How does a small protein hold on to a surface where greasy and charged side chains sit shoulder to shoulder? This site on the bacterial ribonuclease VapC mixes leucines and alanines with lysines, arginines and an aspartate, spread over helices and a short loop. Covering the nonpolar parts can pay off, but any polar group stripped of water along the way needs a new partner.

The target sequence is: MIILDTNIVSQLMTKPDAVALAWLDRQPWTSLWTTAITVLEIRSGLAIMPGGRRQSDRKAAFDRLIEKNFESRILPFDHAAAEETASLIGARKRAGRPGDLRDAMISGIALAQRATLATRNVRHFDDLTVPVVDPWHA

The starting design, a 76-residue minibinder, is: ETEEEFFQRLFEEFAEEAKRSGKTLRKALADFIEEQGLEGDLKAWSFGQRFIRDNILDGDEEAYERFLHMSPDDDQ

In silico complex, binder last:
Amino acid sequence: MIILDTNIVSQLMTKPDAVALAWLDRQPWTSLWTTAITVLEIRSGLAIMPGGRRQSDRKAAFDRLIEKNFESRILPFDHAAAEETASLIGARKRAGRPGDLRDAMISGIALAQRATLATRNVRHFDDLTVPVVDPWHA
Amino acid sequence: ETEEEFFQRLFEEFAEEAKRSGKTLRKALADFIEEQGLEGDLKAWSFGQRFIRDNILDGDEEAYERFLHMSPDDDQ
Repeated sequence: MIILDTNIVSQLMTKPDAVALAWLDRQPWTSLWTTAITVLEIRSGLAIMPGGRRQSDRKAAFDRLIEKNFESRILPFDHAAAEETASLIGARKRAGRPGDLRDAMISGIALAQRATLATRNVRHFDDLTVPVVDPWHA
Repeated sequence: ETEEEFFQRLFEEFAEEAKRSGKTLRKALADFIEEQGLEGDLKAWSFGQRFIRDNILDGDEEAYERFLHMSPDDDQ
């Protein structure tokens, strides 16, 4: 199980980066997941865009990505993820490294699932007990 | 027909168009995917990249690595 962070999913929606895509293609497609947090971030960003062709095209691209490639493999932010997220927030605050809440929530989902987290910002997640990989340098 | 058989048949047209277009392979692939309505389909994108490696670059891994690392704006 590999969870793609929001940044990676956003880059894959239209003209995906060739290096990252080559890495993704070496993984079983059924192992690739996104999260309800990523859906929230992308859908809310689309909802505040001005109406028009750009918004419509991005909505369609994200809908196809979710339906065709993820086959609705979207992990919820459930009770187990909330417990992991809370623990992670506390540890980061004690270390003097408070971070973005949504990154902590995605991390909490990965910890609860014992899943690999794929992200470009590996250093932001160097405190996780699950594998963290950068598709551009993997 | 399987998805792989569908993509194989589809991307054979890409090879002819890419040669005639004068575009970089990256731009040609992006335009072909968009023309086919497959822009959000990562399997189509990944098949296209493998097709380039195997059928246009003849399995040359060094050429493929150069292709993967080209700037997305190298379409000039």

Every structure and binding effect here is a computer prediction, with nothing measured. Each mutant is built on the best design so far, called the parent, and compared with it.

The S46A mutant makes a far stronger predicted interaction than the starting design. Ser46, in the binder's third helix, lies against the target's Leu21 and Asp25 and hydrogen-bonds to the aspartate. Alanine keeps both neighbours and gives up the bond. Perhaps the hydroxyl costs more to bury than its bond repays, while a methyl group suits both the leucine and the binder's own helix. This mutant becomes the parent.

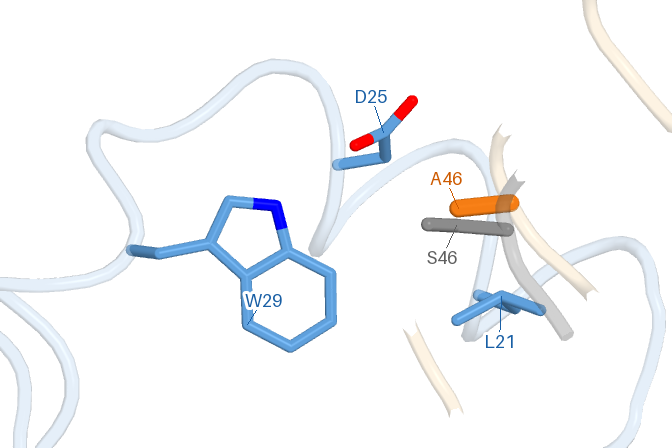
S46A beside target Leu21, Asp25 and Trp29, with the old side chain in gray, the new one in orange and target residues in blue. Here and below, any dashes link polar atoms that lie close in one sampled model; the text follows the consensus of the predictions, so the two can differ.

The set A30R, K43R and Q49R is predicted to underperform the parent badly. In the parent, Ala30 grazes target Lys15, Lys43 rests on target Trp29, and Gln49 sits against target Ala18 and hydrogen-bonds to its backbone. The mutant has no reliable bound structure. Three long, positive side chains may be hard to fit beside a site already rich in positive charge, but none can be singled out.

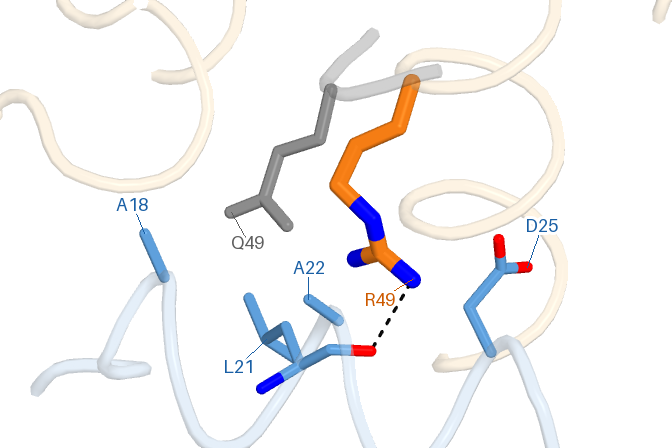
Q49R with target Ala18, Leu21, Ala22 and Asp25.

Introducing A30N, L42A and K43V sharply lowers predicted affinity. Binder Leu42, early in the third helix, nestles among the target's Leu12, Pro16, Leu21, Trp29, Leu65 and Asn69, whereas alanine reaches only Leu12. Val43 loses target Trp29 and just brushes Asn69, and Asn30 stays at the fringe of target Lys15. Uncovering a largely nonpolar patch with nothing in return is a plausible cause, though the mutations act together.

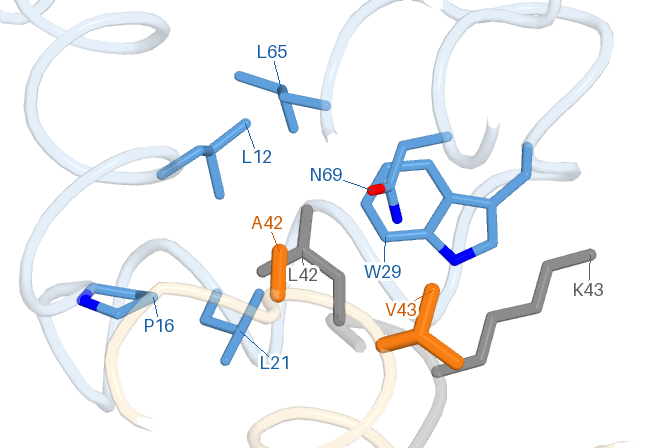
L42A and K43V among target Leu12, Pro16, Leu21, Trp29, Leu65 and Asn69.

With A30V, L42T and M70Q on the binder, computed binding is about flat, so the parent stays. Thr42 trades leucine's broad packing for a hydrogen bond to the backbone of target Leu12, and binder Lys43 slips off target Trp29. Neither Val30 nor Gln70 makes lasting contact with the target. The new bond may offset the lost packing.

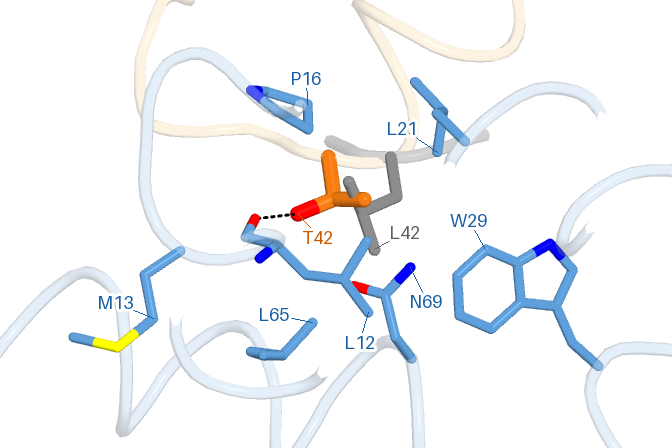
L42T with target Leu12, Met13, Pro16, Leu21, Trp29, Leu65 and Asn69.

Versus the parent, the mutant carrying L29F, A30V and L42T is predicted to be the stronger binder, and all three mutations carry forward. Thr42 again bonds to the backbone of target Leu12, and this time also leans on Leu65 and Asn69. The surrounding interface shifts: binder Glu39 gains a backbone-to-backbone hydrogen bond with target Lys15, Asp41 meets target Arg64, Lys43 moves from target Trp29 to Lys68, and Ala46 leaves target Asp25.

In the binder's second helix, Val30 only skims target Lys15, and position 29 has no stable target contact before or after. Comparison with the previous mutant suggests that Phe29 adjusts the binder's internal packing, but that mutant also carries M70Q, so the credit is uncertain.

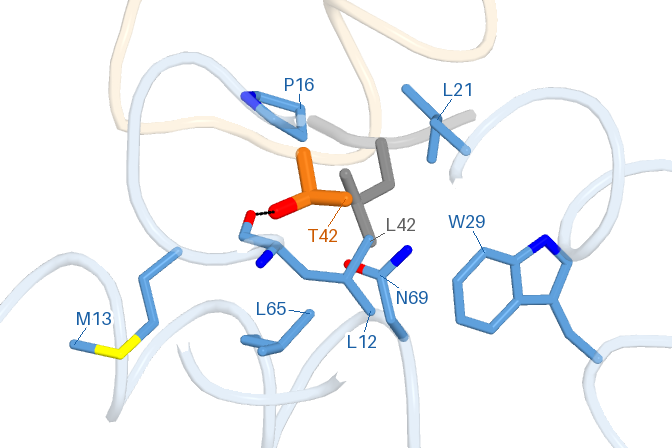
L42T in this mutant, amid target residues including Leu12, Leu65 and Asn69.

The modelled interaction loses a great deal of strength with A46N. The parent's Ala46 fits against target Leu21, and the asparagine mutant cannot be placed on the target with confidence. Alanine has now beaten both serine and asparagine, which suggests that this spot suits a small, nonpolar side chain.

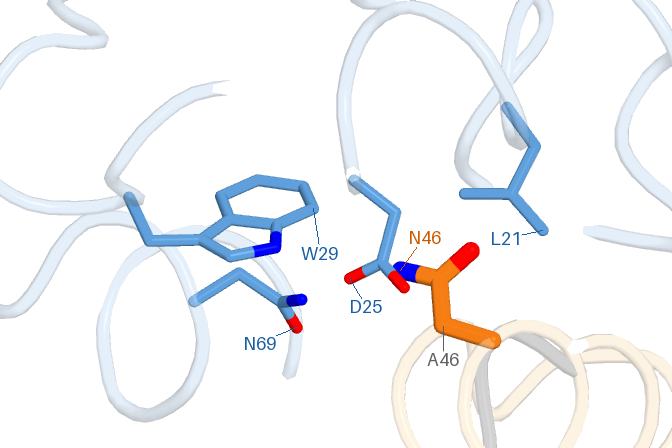
A46N laid onto the parent's pose, near target Leu21, Asp25, Trp29 and Asn69.

Together, Q49V, R53Q and L68V fall far short of the parent in the predictions. No trustworthy complex emerges, so the clues lie in the old contacts. Valine cannot reproduce the side-chain hydrogen bond from Gln49 to the backbone of target Ala18, and it is shorter than Leu68, which reaches from the fourth helix to target Ala18 and Ala22. Removing binder Arg53 might ease repulsion from target Arg26, but any such benefit is hidden here.

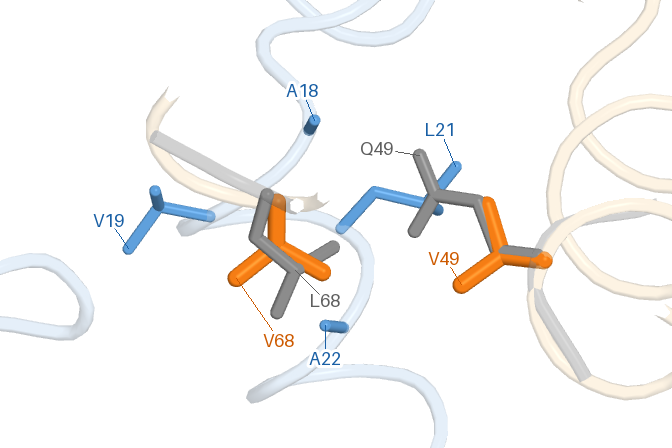
L68V and Q49V laid onto the parent's pose, with target Ala18, Val19, Leu21 and Ala22.

Introducing E39K greatly decreases expected affinity. Glu39, in the loop before the binder's third helix, lies against target Thr14 and pairs its backbone with that of Lys15. Lysine loses that bond and makes only glancing contact with target Thr14, Lys15 and Pro16. Reversing the charge near a target lysine may push the loop away, showing how even a backbone bond can depend on the side chain.

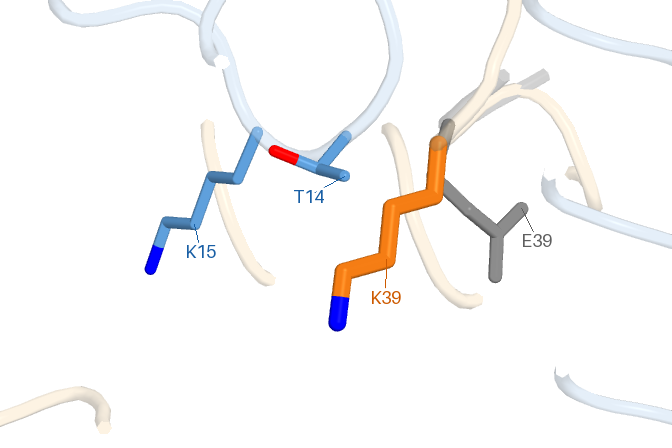
E39K next to target Thr14 and Lys15.

R26L on the binder sends predicted binding far below the parent's. Binder Arg26, in the second helix, hardly reaches target Ala18, and leucine makes no consistent contact. The larger losses are elsewhere: the salt bridge from Glu34 to target Lys15, the backbone bond from Glu39 to that same lysine, and the contact of Asp41 with target Arg64. The arginine may help position this stretch of the binder, an effect its own contact would not reveal.

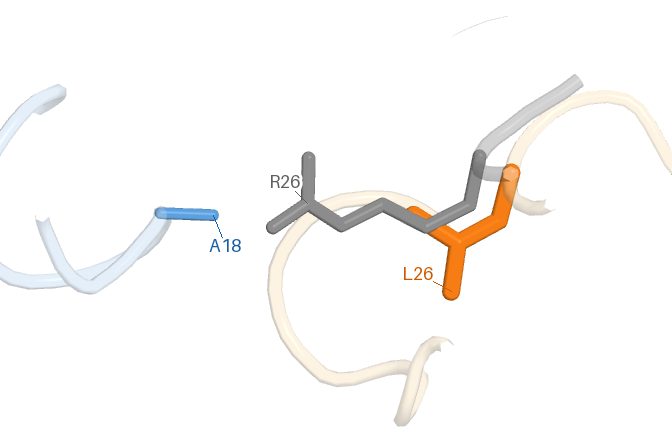
The binder's R26L with target Ala18.

Against the parent, the D41R and R53Y mutant is expected to be much the weaker binder. Asp41 lies against target Arg64, so an arginine there would bring two positive charges together. Tyr53 removes a like charge near target Arg26 but adds a bulky ring. Repulsion at position 41 is a reasonable guess, although without a dependable structure either mutation could be responsible.

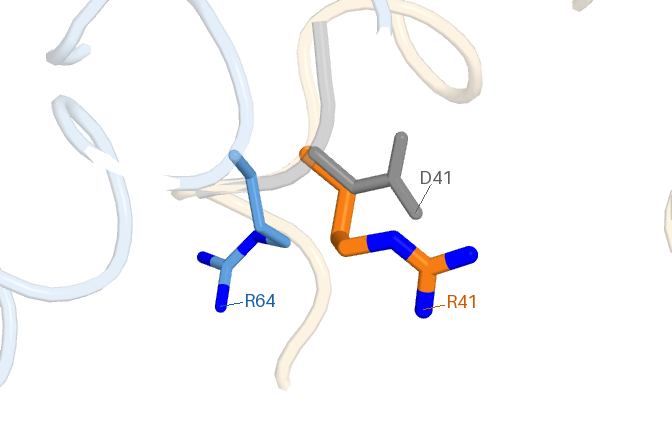
D41R beside target Arg64.

The E39H and A46N mutant makes a far weaker computed interaction and settles into no convincing arrangement. It alters both the loop residue at target Thr14 and Lys15 and the alanine at target Leu21. Since A46N is very damaging alone, this result says little about histidine.

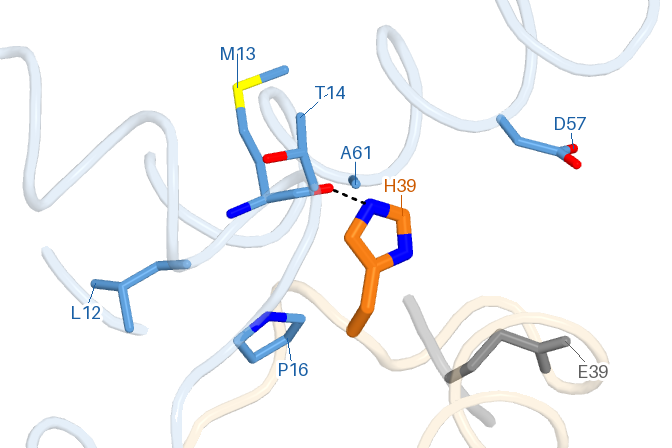
E39H with target Leu12, Met13, Thr14, Pro16, Asp57 and Ala61.

The pair E39N and Y64W underperforms the parent in predicted binding. Asn39 leaves target Thr14 and Lys15 and bonds through its backbone to target Arg64, while Trp64 loses the tyrosine's faint contact with target Ala22 and Arg26. The binder gains hydrogen bonds from its Arg26 to the backbone of target Pro16 and from its Gly37 backbone to target Arg64, and Val30 settles on target Lys15. These apparently fail to compensate for losing the Glu34 salt bridge and the hold of Thr42 on target Leu12 and Leu65.

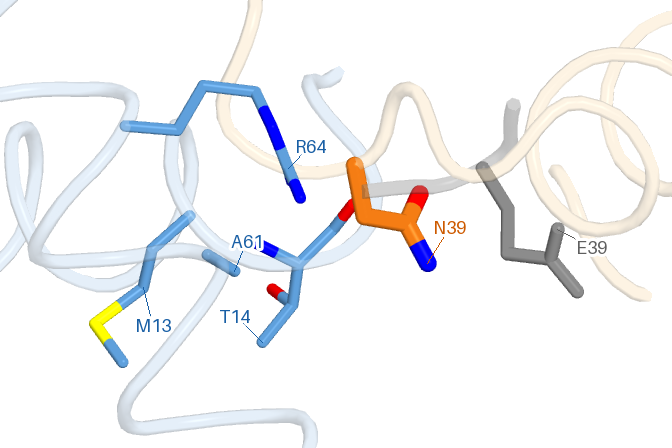
E39N with target Met13, Thr14, Ala61 and Arg64.

Introducing A18S and S71D into the binder increases its predicted affinity, making this the new parent. Neither position 18, in the first helix, nor position 71, in the tail, keeps in touch with the target before or after. The one gain is that Thr42 now packs against target Leu12 as well as bonding to it. The contacts do not explain how this arises or which mutation matters.

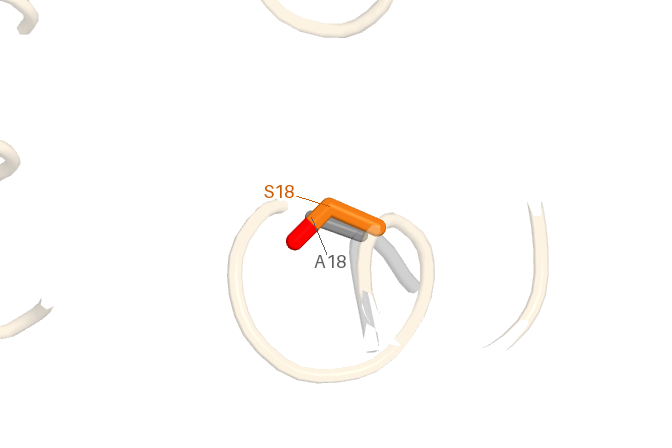
The binder's A18S, with no target residue close enough to draw.

With E39D and R50Q, modelled binding drops steeply, and the complex becomes uncertain. Aspartate keeps the charge of Glu39 but has less reach toward target Thr14. Glutamine cannot replace the salt bridge between binder Arg50 and target Asp25. Either loss could matter, or both.

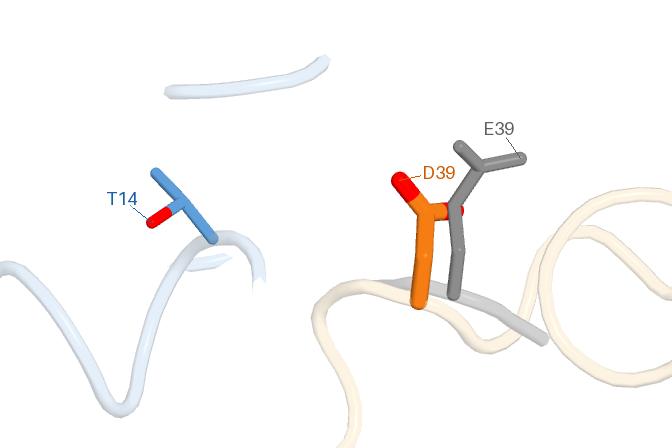
E39D beside target Thr14.

Compared with the parent, the G40M and L68A mutant is predicted to bind far more weakly, with no clear placement on the target. The backbone of binder Gly40 hydrogen-bonds to target Arg64, and methionine may crowd the loop or disfavor a shape that glycine allows. Alanine at 68 would also withdraw most of the side chain covering target Ala18 and Ala22. The two effects cannot be separated.

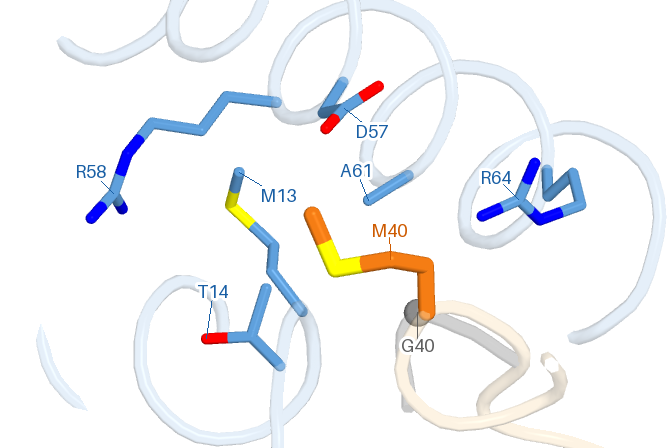
G40M among target Met13, Thr14, Asp57, Arg58, Ala61 and Arg64.

The L68F mutant loses much of the parent's predicted binding strength. Leu68 fits against target Ala18 and Ala22, and phenylalanine yields no reliable complex. Both side chains are hydrophobic, so shape is the likelier issue: a rigid ring may not fit this close to the target helix.

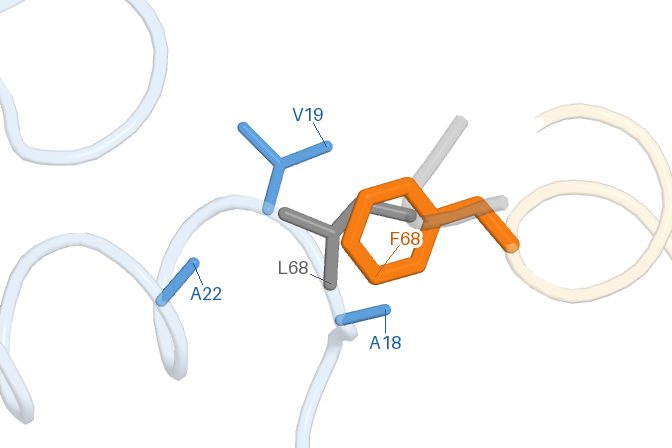
L68F with target Ala18, Val19 and Ala22.

The best design overall is therefore the one formed by adding A18S and S71D to S46A, L29F, A30V and L42T. It is predicted to bind far better than the start, with a confidently modelled interface.

Its sequence is: ETEEEFFQRLFEEFAEESKRSGKTLRKAFVDFIEEQGLEGDTKAWAFGQRFIRDNILDGDEEAYERFLHMDPDDDQ

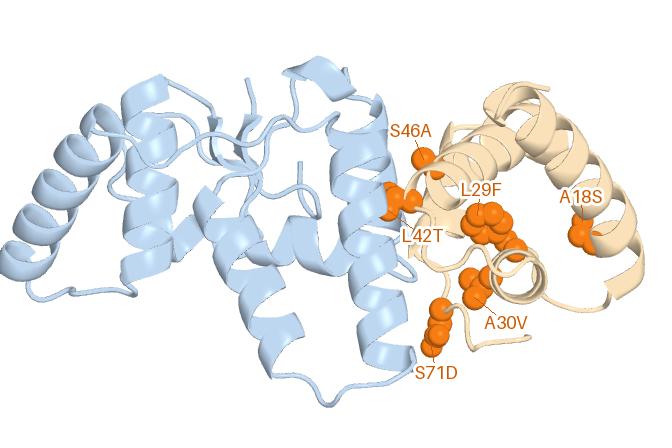
The final complex, with the target in pale blue, the binder in pale orange and side chains that differ from the start as orange spheres.

The predictions favor a binder that meets the target's Lys15 and Arg64 with acidic side chains and backbone hydrogen bonds. Binder Glu34, Glu39, Gly40 and Asp41 supply these, with apparent indirect help from the binder's Arg26. In the third helix, they favor a small, nonpolar Ala46 against target Leu21 and, in the company of Phe29 and Val30, a Thr42 that can both pack and bond to the backbone of target Leu12. In the fourth, they favor leucine at 68 over target Ala18 and Ala22.

The best design also keeps Gln49 bonded to the backbone of target Ala18, and salt bridges from Arg50 to target Asp25 and from Glu61 to target Arg26. Binder Lys43 rests on target Lys68, Trp45 on target Lys15 and Pro16, and His69 on target Val19, though none of these residues is tested alone. The clearest things to avoid are a polar side chain at binder position 46, lysine at 39, leucine at 26 and phenylalanine at 68. Combinations that otherwise alter the loop at 39 to 41, shrink Leu68 or cut position 42 down to alanine also fare poorly in the predictions.